Scientist: Which part of the target's surface does the binder cover?

Colleague: The target is a bacterial thioesterase domain-containing protein, and the minibinder lies across a helix near its N-terminus, the edge of a sheet and several neighbouring loops. All the structures and outcomes here are computed, not measured.

Scientist: The target sequence is MPELNEIRSRFAGDRFATEAAGAAIREAGPGRAVCVMPIRPVHLNANSAPMGGAVFTLADFAFAVAANGFSDRITVTQQVSVSFLSAARGSTLIAEARCLKAGRTTCLYAVEVTDDLGAKVAYLTVNGYTVGAAPGAGKNPV

The 64-residue starting binder, our first template, is MSLEELIKKEAEKRVAEMRILPGRKYEYNFVLDLSEDEEGKRVVAWIEYDAKTGELKFDKSYIN

Predicted complex (target, then binder):
């Protein structure tokens, strides 16, 4: 099993998620990831709540880590359903991605997003599609 | 400036931008481009900031 820092290095190239939004990998294993994102002013809409796009970015990154972190194949997002449940009022968003079903070419994941005060911020289902072997350049198409 | 000092400086800059609540811990990351040292390497740093103590801890890994 790769060490956590090795997984972090593999996804450091997803700089929109890891640098612009600031998502970080807390935990990762086959078919599972926990990612976190400290809330910054750039995330906030005019009402001082994290915008849905920032929430989605964290959740999509968590899916990518869960699906691709321990695989020699590339799984991409095919369809996402997102329900925004309540506004985050804490200081950190937390996304947990879990594989619900993995077939040879298709998969289904759930991603739950909460904040550090226990608010249930969003729930996602992700249909993924496996497109082939991972590129030697470490690309993760999402 | 040493790599560790560069990481700490950037980590402090980043935490200054964050929404901080008392007694919480924050995890974040960033990439540093080390091209000035002629190795052509980049470093990803993973940071833990403890708002109660002000302590920063970090791990790092080189990436291509």
């Amino acid at each position: 099993m790769p060490e956590l820092n090795e997984i972090r290095s593999r996804f450091a190239g997803d700089r929109f998620a890891t640098e612009a939004a600031g998502a970080a990998i807390r935990e990762a294993g086959p078919g599972r990831a926990v990612c976190v994102m400290p809330i910054r002013p750039v995330h906030l809409n005019a009402n001082s709540a994290p915008m849905g796009g920032a929430v989605f970015t964290l959740a999509d990154f968590a899916f990518a880590v869960a699906a691709n972190g321990f695989s020699d194949r590339i799984t991409v997002t095919q369809q996402v359903s997102v329900s925004f449940l309540s506004a985050a009022r804490g200081s950190t968003l937390i996304a947990e991605a879990r594989c619900l079903k993995a077939g040879r070419t298709t998969c289904l994941y759930a991603v739950e997003v909460t904040d550090d005060l226990g608010a249930k911020v969003a729930y996602l289902t992700v249909n993924g599609y496996t497109v082939g072997a991972a590129p030697g350049a470490g690309k993760n198409p999402v | 400036m040493s790599l560790e000092e560069l990481i700490k400086k950037e980590a402090e800059k980043r935490v200054a931008e964050m929404r901080i609540l008392p007694g919480r811990k924050y995890e974040y990351n960033f990439v540093l481009d080390l091209s000035e040292d002629e190795e052509g390497k980049r470093v990803v740093a993973w940071i833990e900031y403890d708002a109660k103590t002000g302590e920063l801890k970090f791990d790092k890994s080189y990436i291509n």

What happens with R19A+R24N+Y28W?

Colleague: Binder Arg19 pairs backbones with target Ile39 and hydrogen-bonds to the backbones of Ser48 and Gly90. Binder Arg24 forms a salt bridge with target Asp116, and Tyr28 rests on target Pro38. Computed binding drops sharply, leaving no reliable pose. Alanine cannot match arginine's reach into those loops, a plausible cause, though the changes are not separated.

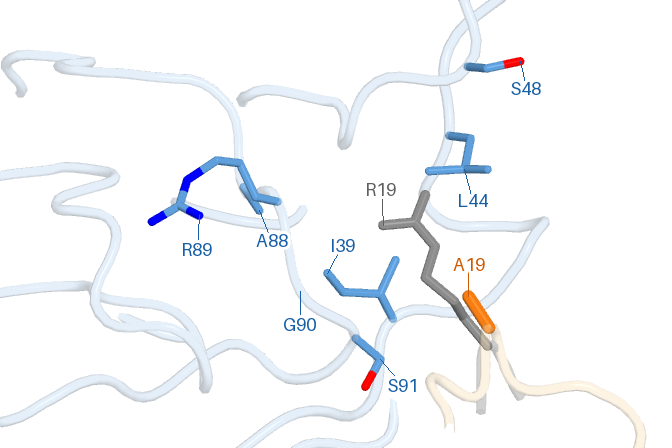
R19A beside target Ile39, Ser48 and Gly90, with the old side chain gray, the new one orange and target residues blue. These views use one predicted model apiece and draw its polar contacts as dashes; the text counts only contacts that most of the models share.

Scientist: And E27Y+N29T+W46E?

Colleague: Binder Glu27 pairs with target Arg26, Asn29 hydrogen-bonds to the target backbone at Thr18 and Ala23, and Trp46 lies against target Arg8. This design is far less likely to bind, by the model, and cannot be placed with confidence. Giving up both a charge pair and a broad aromatic face may be too much.

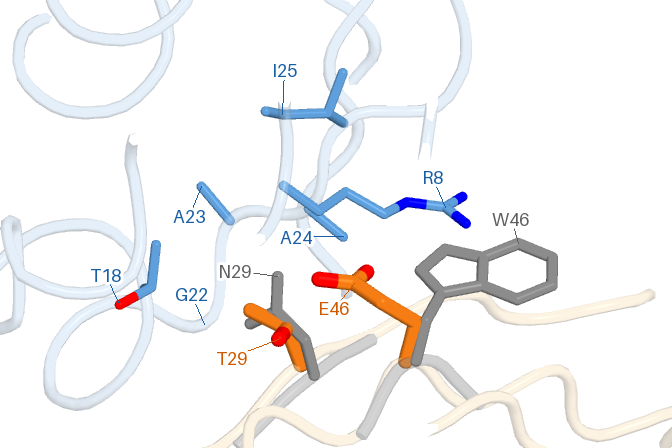
N29T and W46E near target Arg8, Thr18 and Ala23.

Scientist: What about R42M+S61T+I63V?

Colleague: On the target's helix, binder Ser61 grazes Asn5 and Ser9, and Ile63 sits against Ser9. Binder Arg42 is close to the like charge of target Arg15. Predicted affinity is much lower, with no dependable pose. The contacts do not explain so large a loss.

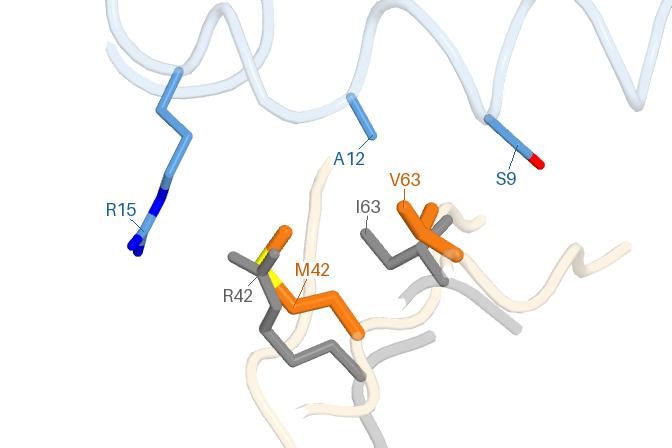
I63V and R42M near target Ser9, Ala12 and Arg15.

Scientist: How does L21Y+Y26Q+R42M fare?

Colleague: Binder Leu21 covers target Gly90 and Ser91, Tyr26 leans on and hydrogen-bonds to that serine, and Arg42 again neighbours target Arg15. The design comes out far behind in the prediction, its placement uncertain. The fit over the target loop may be disturbed, but R42M, shared with the previous design, could also be responsible.

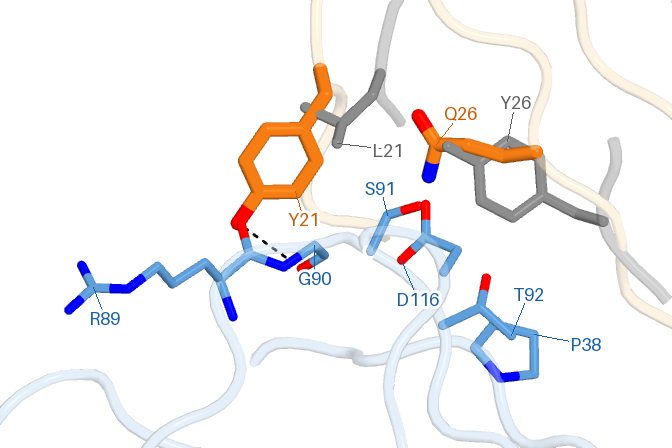
L21Y and Y26Q near target Gly90 and Ser91.

Scientist: What does W46F do alone?

Colleague: The binder's tryptophan lies against target Arg8. The change is predicted to be helpful, and joins the template. Phenylalanine keeps Arg8 and also touches target Asn5, so a smaller ring may settle better against the helix. Elsewhere, binder Arg14 gains a salt bridge to target Glu19, and Tyr26 takes over from Tyr28 on target Pro38.

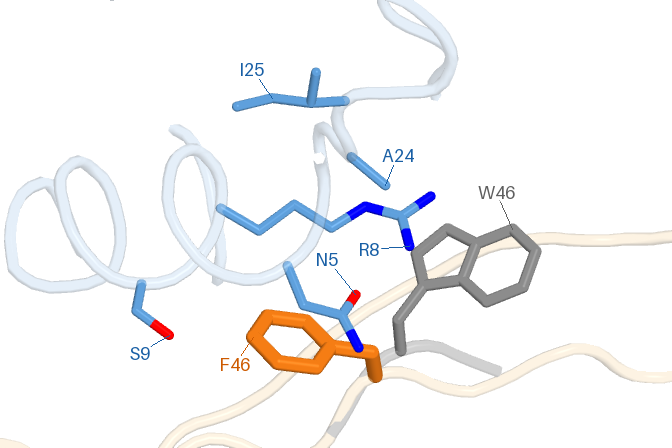
W46F beside target Asn5 and Arg8.

Scientist: Next, N29E+F46Y+K60A?

Colleague: Binder Asn29 touches target Ala24 and bonds to nearby backbone, Phe46 meets target Asn5 and Arg8, and Lys60 has no lasting contact. Computed binding goes up, and all three changes carry forward. Glu29 forms a salt bridge with target Arg8 and a hydrogen bond to the Ile25 backbone. Tyr46 spreads over target Arg8, Ala24, Ile25 and Arg26, while Ala60 only brushes Asn5. Surrounding the arginine with an acid and a ring is a likely benefit, although no single change can take the credit.

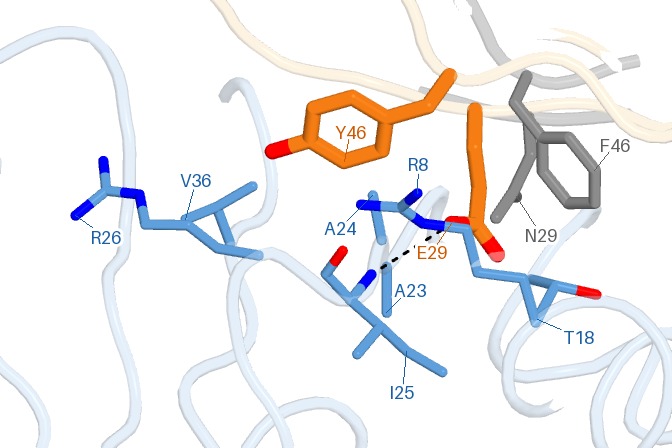
N29E and F46Y among target Arg8, Ala24, Ile25 and Arg26.

Scientist: And Y26N+S61Q+I63Y?

Colleague: Binder Tyr26 holds target Ser91, Ser61 now hydrogen-bonds to target Asn5, and Ile63 touches target Ser9. The set is predicted to be very harmful, and the binder shifts. Its Asn26 finds no stable partner, Gln61 bonds to the backbone of target Asn5, and Tyr63 reaches target Ser9 and Ala12. The bulkier residues may lever the binder out of place: its Arg24 loses the salt bridge to target Asp116, and its Arg14 ends up against the like-charged target Arg40.

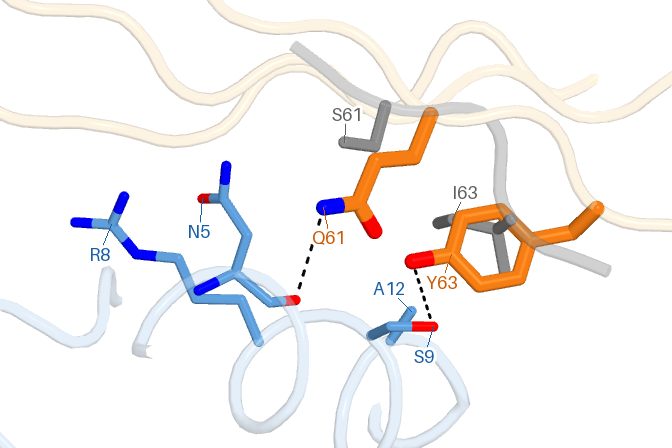
I63Y and S61Q near target Asn5, Ser9 and Ala12, with the two binders superimposed.

Scientist: What about R24A+Y26P+Y28F?

Colleague: Binder Arg24 pairs with target Asp116 and touches Leu117, Tyr26 bonds to target Ser91, and Tyr28 is back on target Pro38. The design comes out ahead in the prediction and becomes the template. The new alanine makes little contact, but Pro26 and Phe28 both rest on target Pro38. Binder Arg19 regains its bond to the target's Ser48 backbone, and the Leu21 backbone bonds to target Ser91. Nonpolar rings suit a proline surface, and Pro26 may stiffen the binder's loop. Together they seem to make the Asp116 salt bridge dispensable.

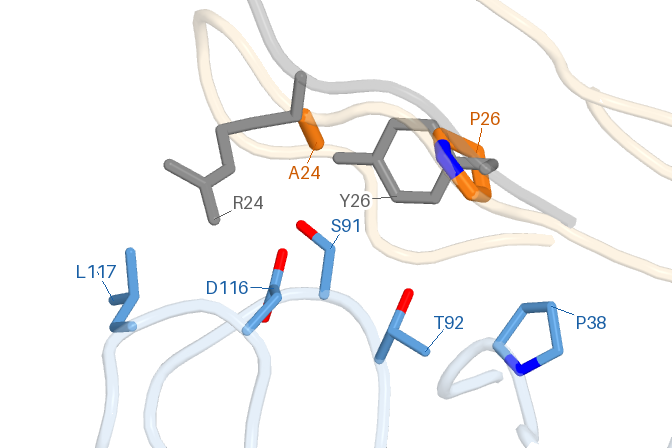
Y26P and R24A near target Pro38, Ser91 and Asp116.

Scientist: What does R14E do?

Colleague: Binder Arg14 has no persistent target contact in this template. With glutamate, predicted affinity is lower. A salt bridge to target Arg40 appears, but binder Val44 and Ser61 lose contacts with target Asn5. Binder Glu17 already pairs with Arg40, so a second acid may add little while unsettling the other end of the interface.

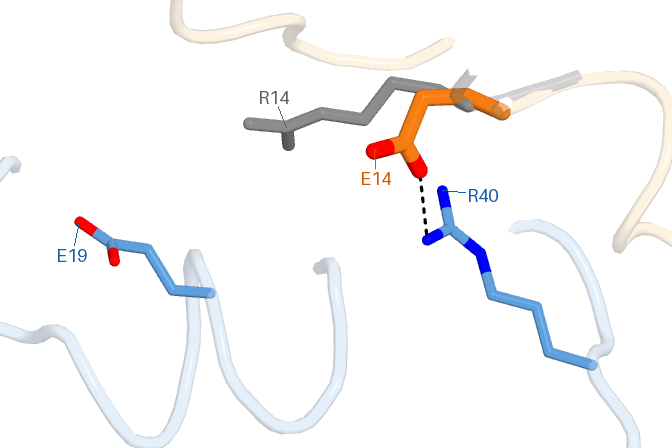
R14E near target Glu19 and Arg40.

Scientist: And D37Y?

Colleague: Binder Asp37 sits in a loop with no regular target contact. Computed binding stays about level, so the template stands. Tyrosine finds no partner either, presumably because the position is too far from the target.

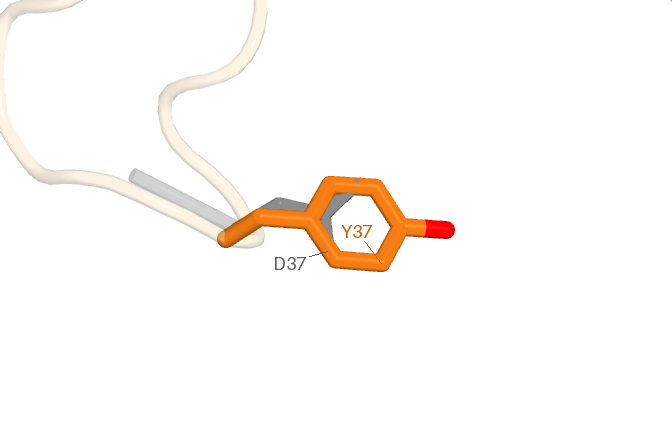
D37Y, with no target residue near enough to draw.

Scientist: How about L21S+E29F+Y46V?

Colleague: Binder Leu21 lies on target Gly90, while Glu29 and Tyr46 share target Arg8 and the adjacent strand. This design is much less likely to bind, by the model, and has no trustworthy pose. Phenylalanine cannot form the salt bridge, and serine and valine cover less surface. Any of these could contribute.

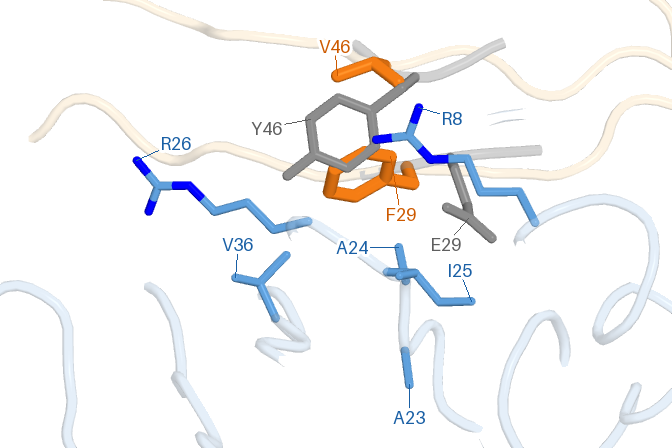
E29F and Y46V near target Arg8, Ala24 and Ile25.

Scientist: What happens with V44Q?

Colleague: Binder Val44 touches target Asn5. The change is predicted to be harmless but no real gain, and is not kept. Glutamine adds contact with target Arg8 and a hydrogen bond to the Ser9 backbone. However, binder Tyr46 leaves target Ala24 and Asp59 loses its bond to target Asn5, so gains and losses may cancel.

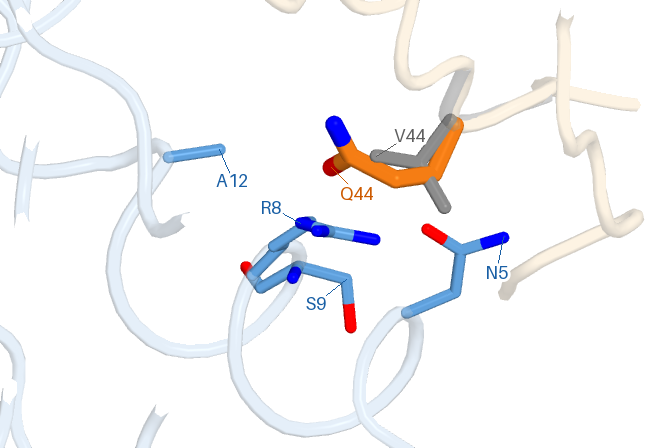
V44Q beside target Asn5, Arg8 and Ser9.

Scientist: And I20K+E27A+E29S?

Colleague: Binder Ile20 skims target Ser91, while Glu27 and Glu29 pair with target Arg26 and Arg8. Computed binding falls steeply, and no convincing pose emerges. Removing the acids and adding a lysine makes the binder more positive against an arginine-rich surface, which probably counts against it.

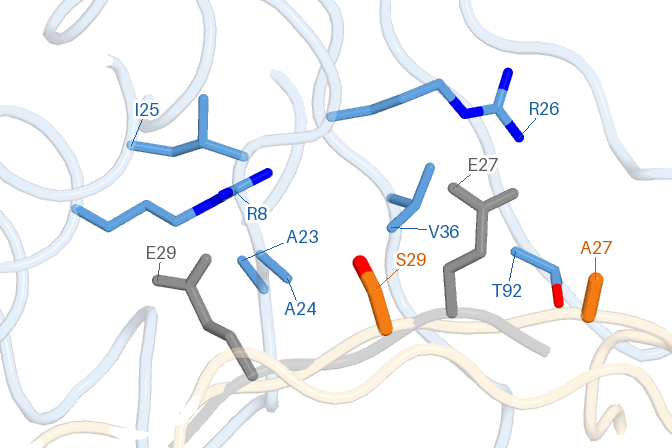
E29S and E27A overlaid on the template's pose, near target Arg8 and Arg26.

Scientist: What about E29T+Y46F+A60Y?

Colleague: Binder Glu29 holds target Arg8 and the Ile25 backbone, Tyr46 covers the patch beside it, and Ala60 is at the fringe of target Asn5. The design lands far behind in the prediction. Phe46 keeps tyrosine's contacts and Tyr60 remains marginal, but Thr29 touches only target Ala24. That points to the missing glutamate, without proving it, since binder Ser61 and Ile63 also lose contacts with the target helix.

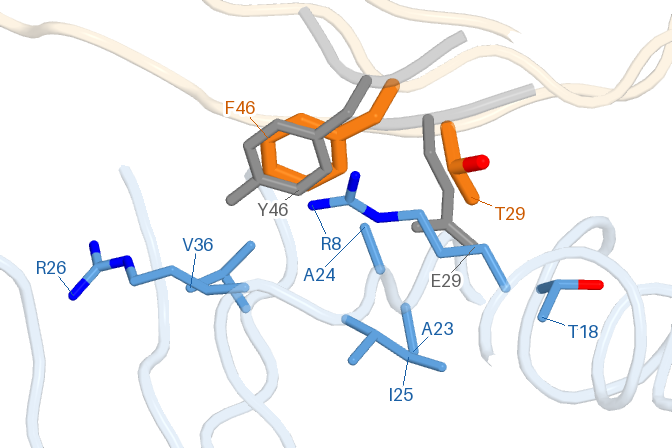
Y46F and E29T near target Arg8, Ala24 and Ile25.

Scientist: How does I20L+F28E+Y46D do?

Colleague: Binder Ile20 is only just in reach of target Ser91, Phe28 rests on target Pro38, and Tyr46 spans target Arg8 and the strand edge. Predicted affinity is far lower, and the pose is unresolved. Both rings become acids, suggesting that negative charge cannot stand in for packing, even next to arginines.

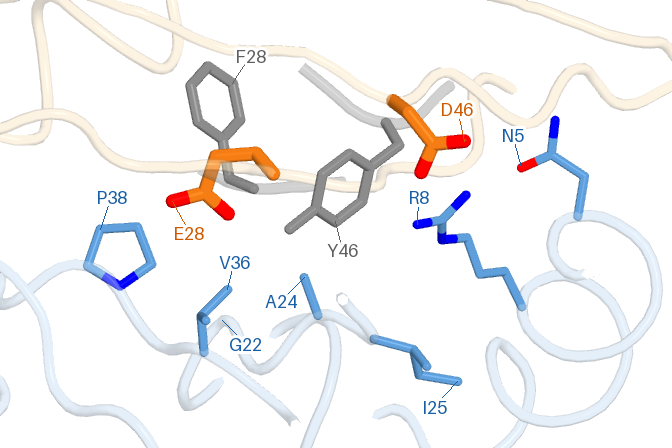
Y46D and F28E overlaid on the template's pose, near target Arg8, Ile25 and Pro38.

Scientist: And E17D+E29L+Y46K?

Colleague: Binder Glu17 pairs with target Arg40, and Glu29 and Tyr46 flank target Arg8. The combination is predicted to be strongly harmful, with no clear placement. Aspartate has a shorter reach, leucine has no charge to offer, and lysine would bring a positive charge close to Arg8. Each is a possible cause.

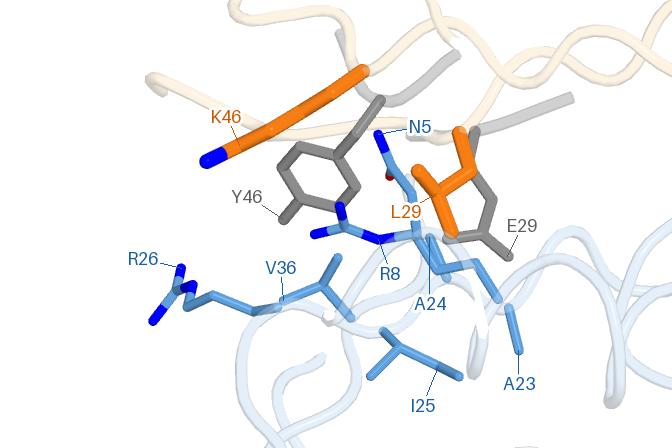
E29L and Y46K overlaid on the template's pose, near target Arg8, Ile25 and Arg26.

Scientist: What does I20V do?

Colleague: Binder Ile20 makes only glancing contact with target Ser91. The design is about as likely to bind, by the model, and the template keeps isoleucine. Valine touches the serine just as lightly, so the missing carbon seems to matter little.

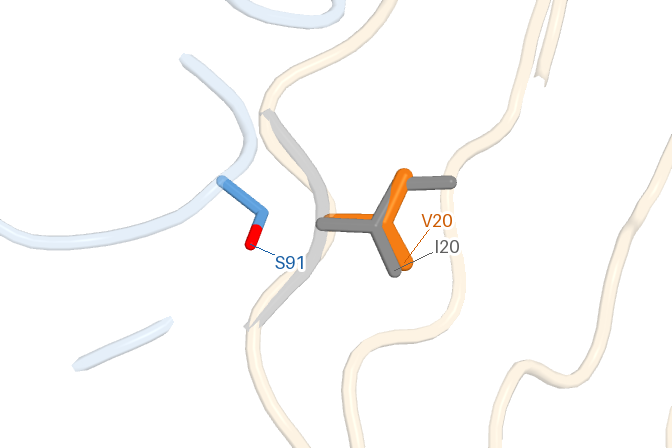
I20V near target Ser91.

Scientist: Which design is best overall?

Colleague: The one carrying R24A+Y26P+Y28F+N29E+W46Y+K60A. It comes out far ahead of the start in the prediction, with a confidently modelled interface. Its sequence is MSLEELIKKEAEKRVAEMRILPGAKPEFEFVLDLSEDEEGKRVVAYIEYDAKTGELKFDASYIN

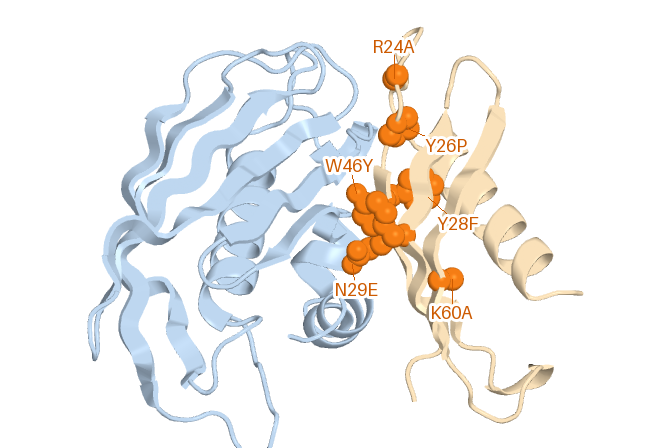
The whole final complex, with the target pale blue, the binder pale orange and side chains that differ from the start as orange spheres.

Scientist: So what does this target want from a binder?

Colleague: The predictions favor an acid and a ring around target Arg8: glutamate at binder position 29, and tyrosine or phenylalanine at 46. They favor nonpolar cover for target Pro38, supplied by binder Met18, Pro26 and Phe28. Binder Glu27 and Glu17 meet target Arg26 and Arg40, and a long Arg19, with Leu21 nearby, holds the target loops at Ile39, Ser48 and Gly90. Along the target helix, binder Val44, Asp59, Ser61 and Ile63 fit against Asn5 and Ser9.

Positions 20, 37 and 44 tolerate the changes tried alone. The predictions argue against removing the acids at 27 and 29, replacing the rings at 28 and 46 with small or charged residues, enlarging 61 and 63 together, or adding an acid at 14. Most of that evidence comes from combined changes, so it supports the overall pattern more firmly than any one position.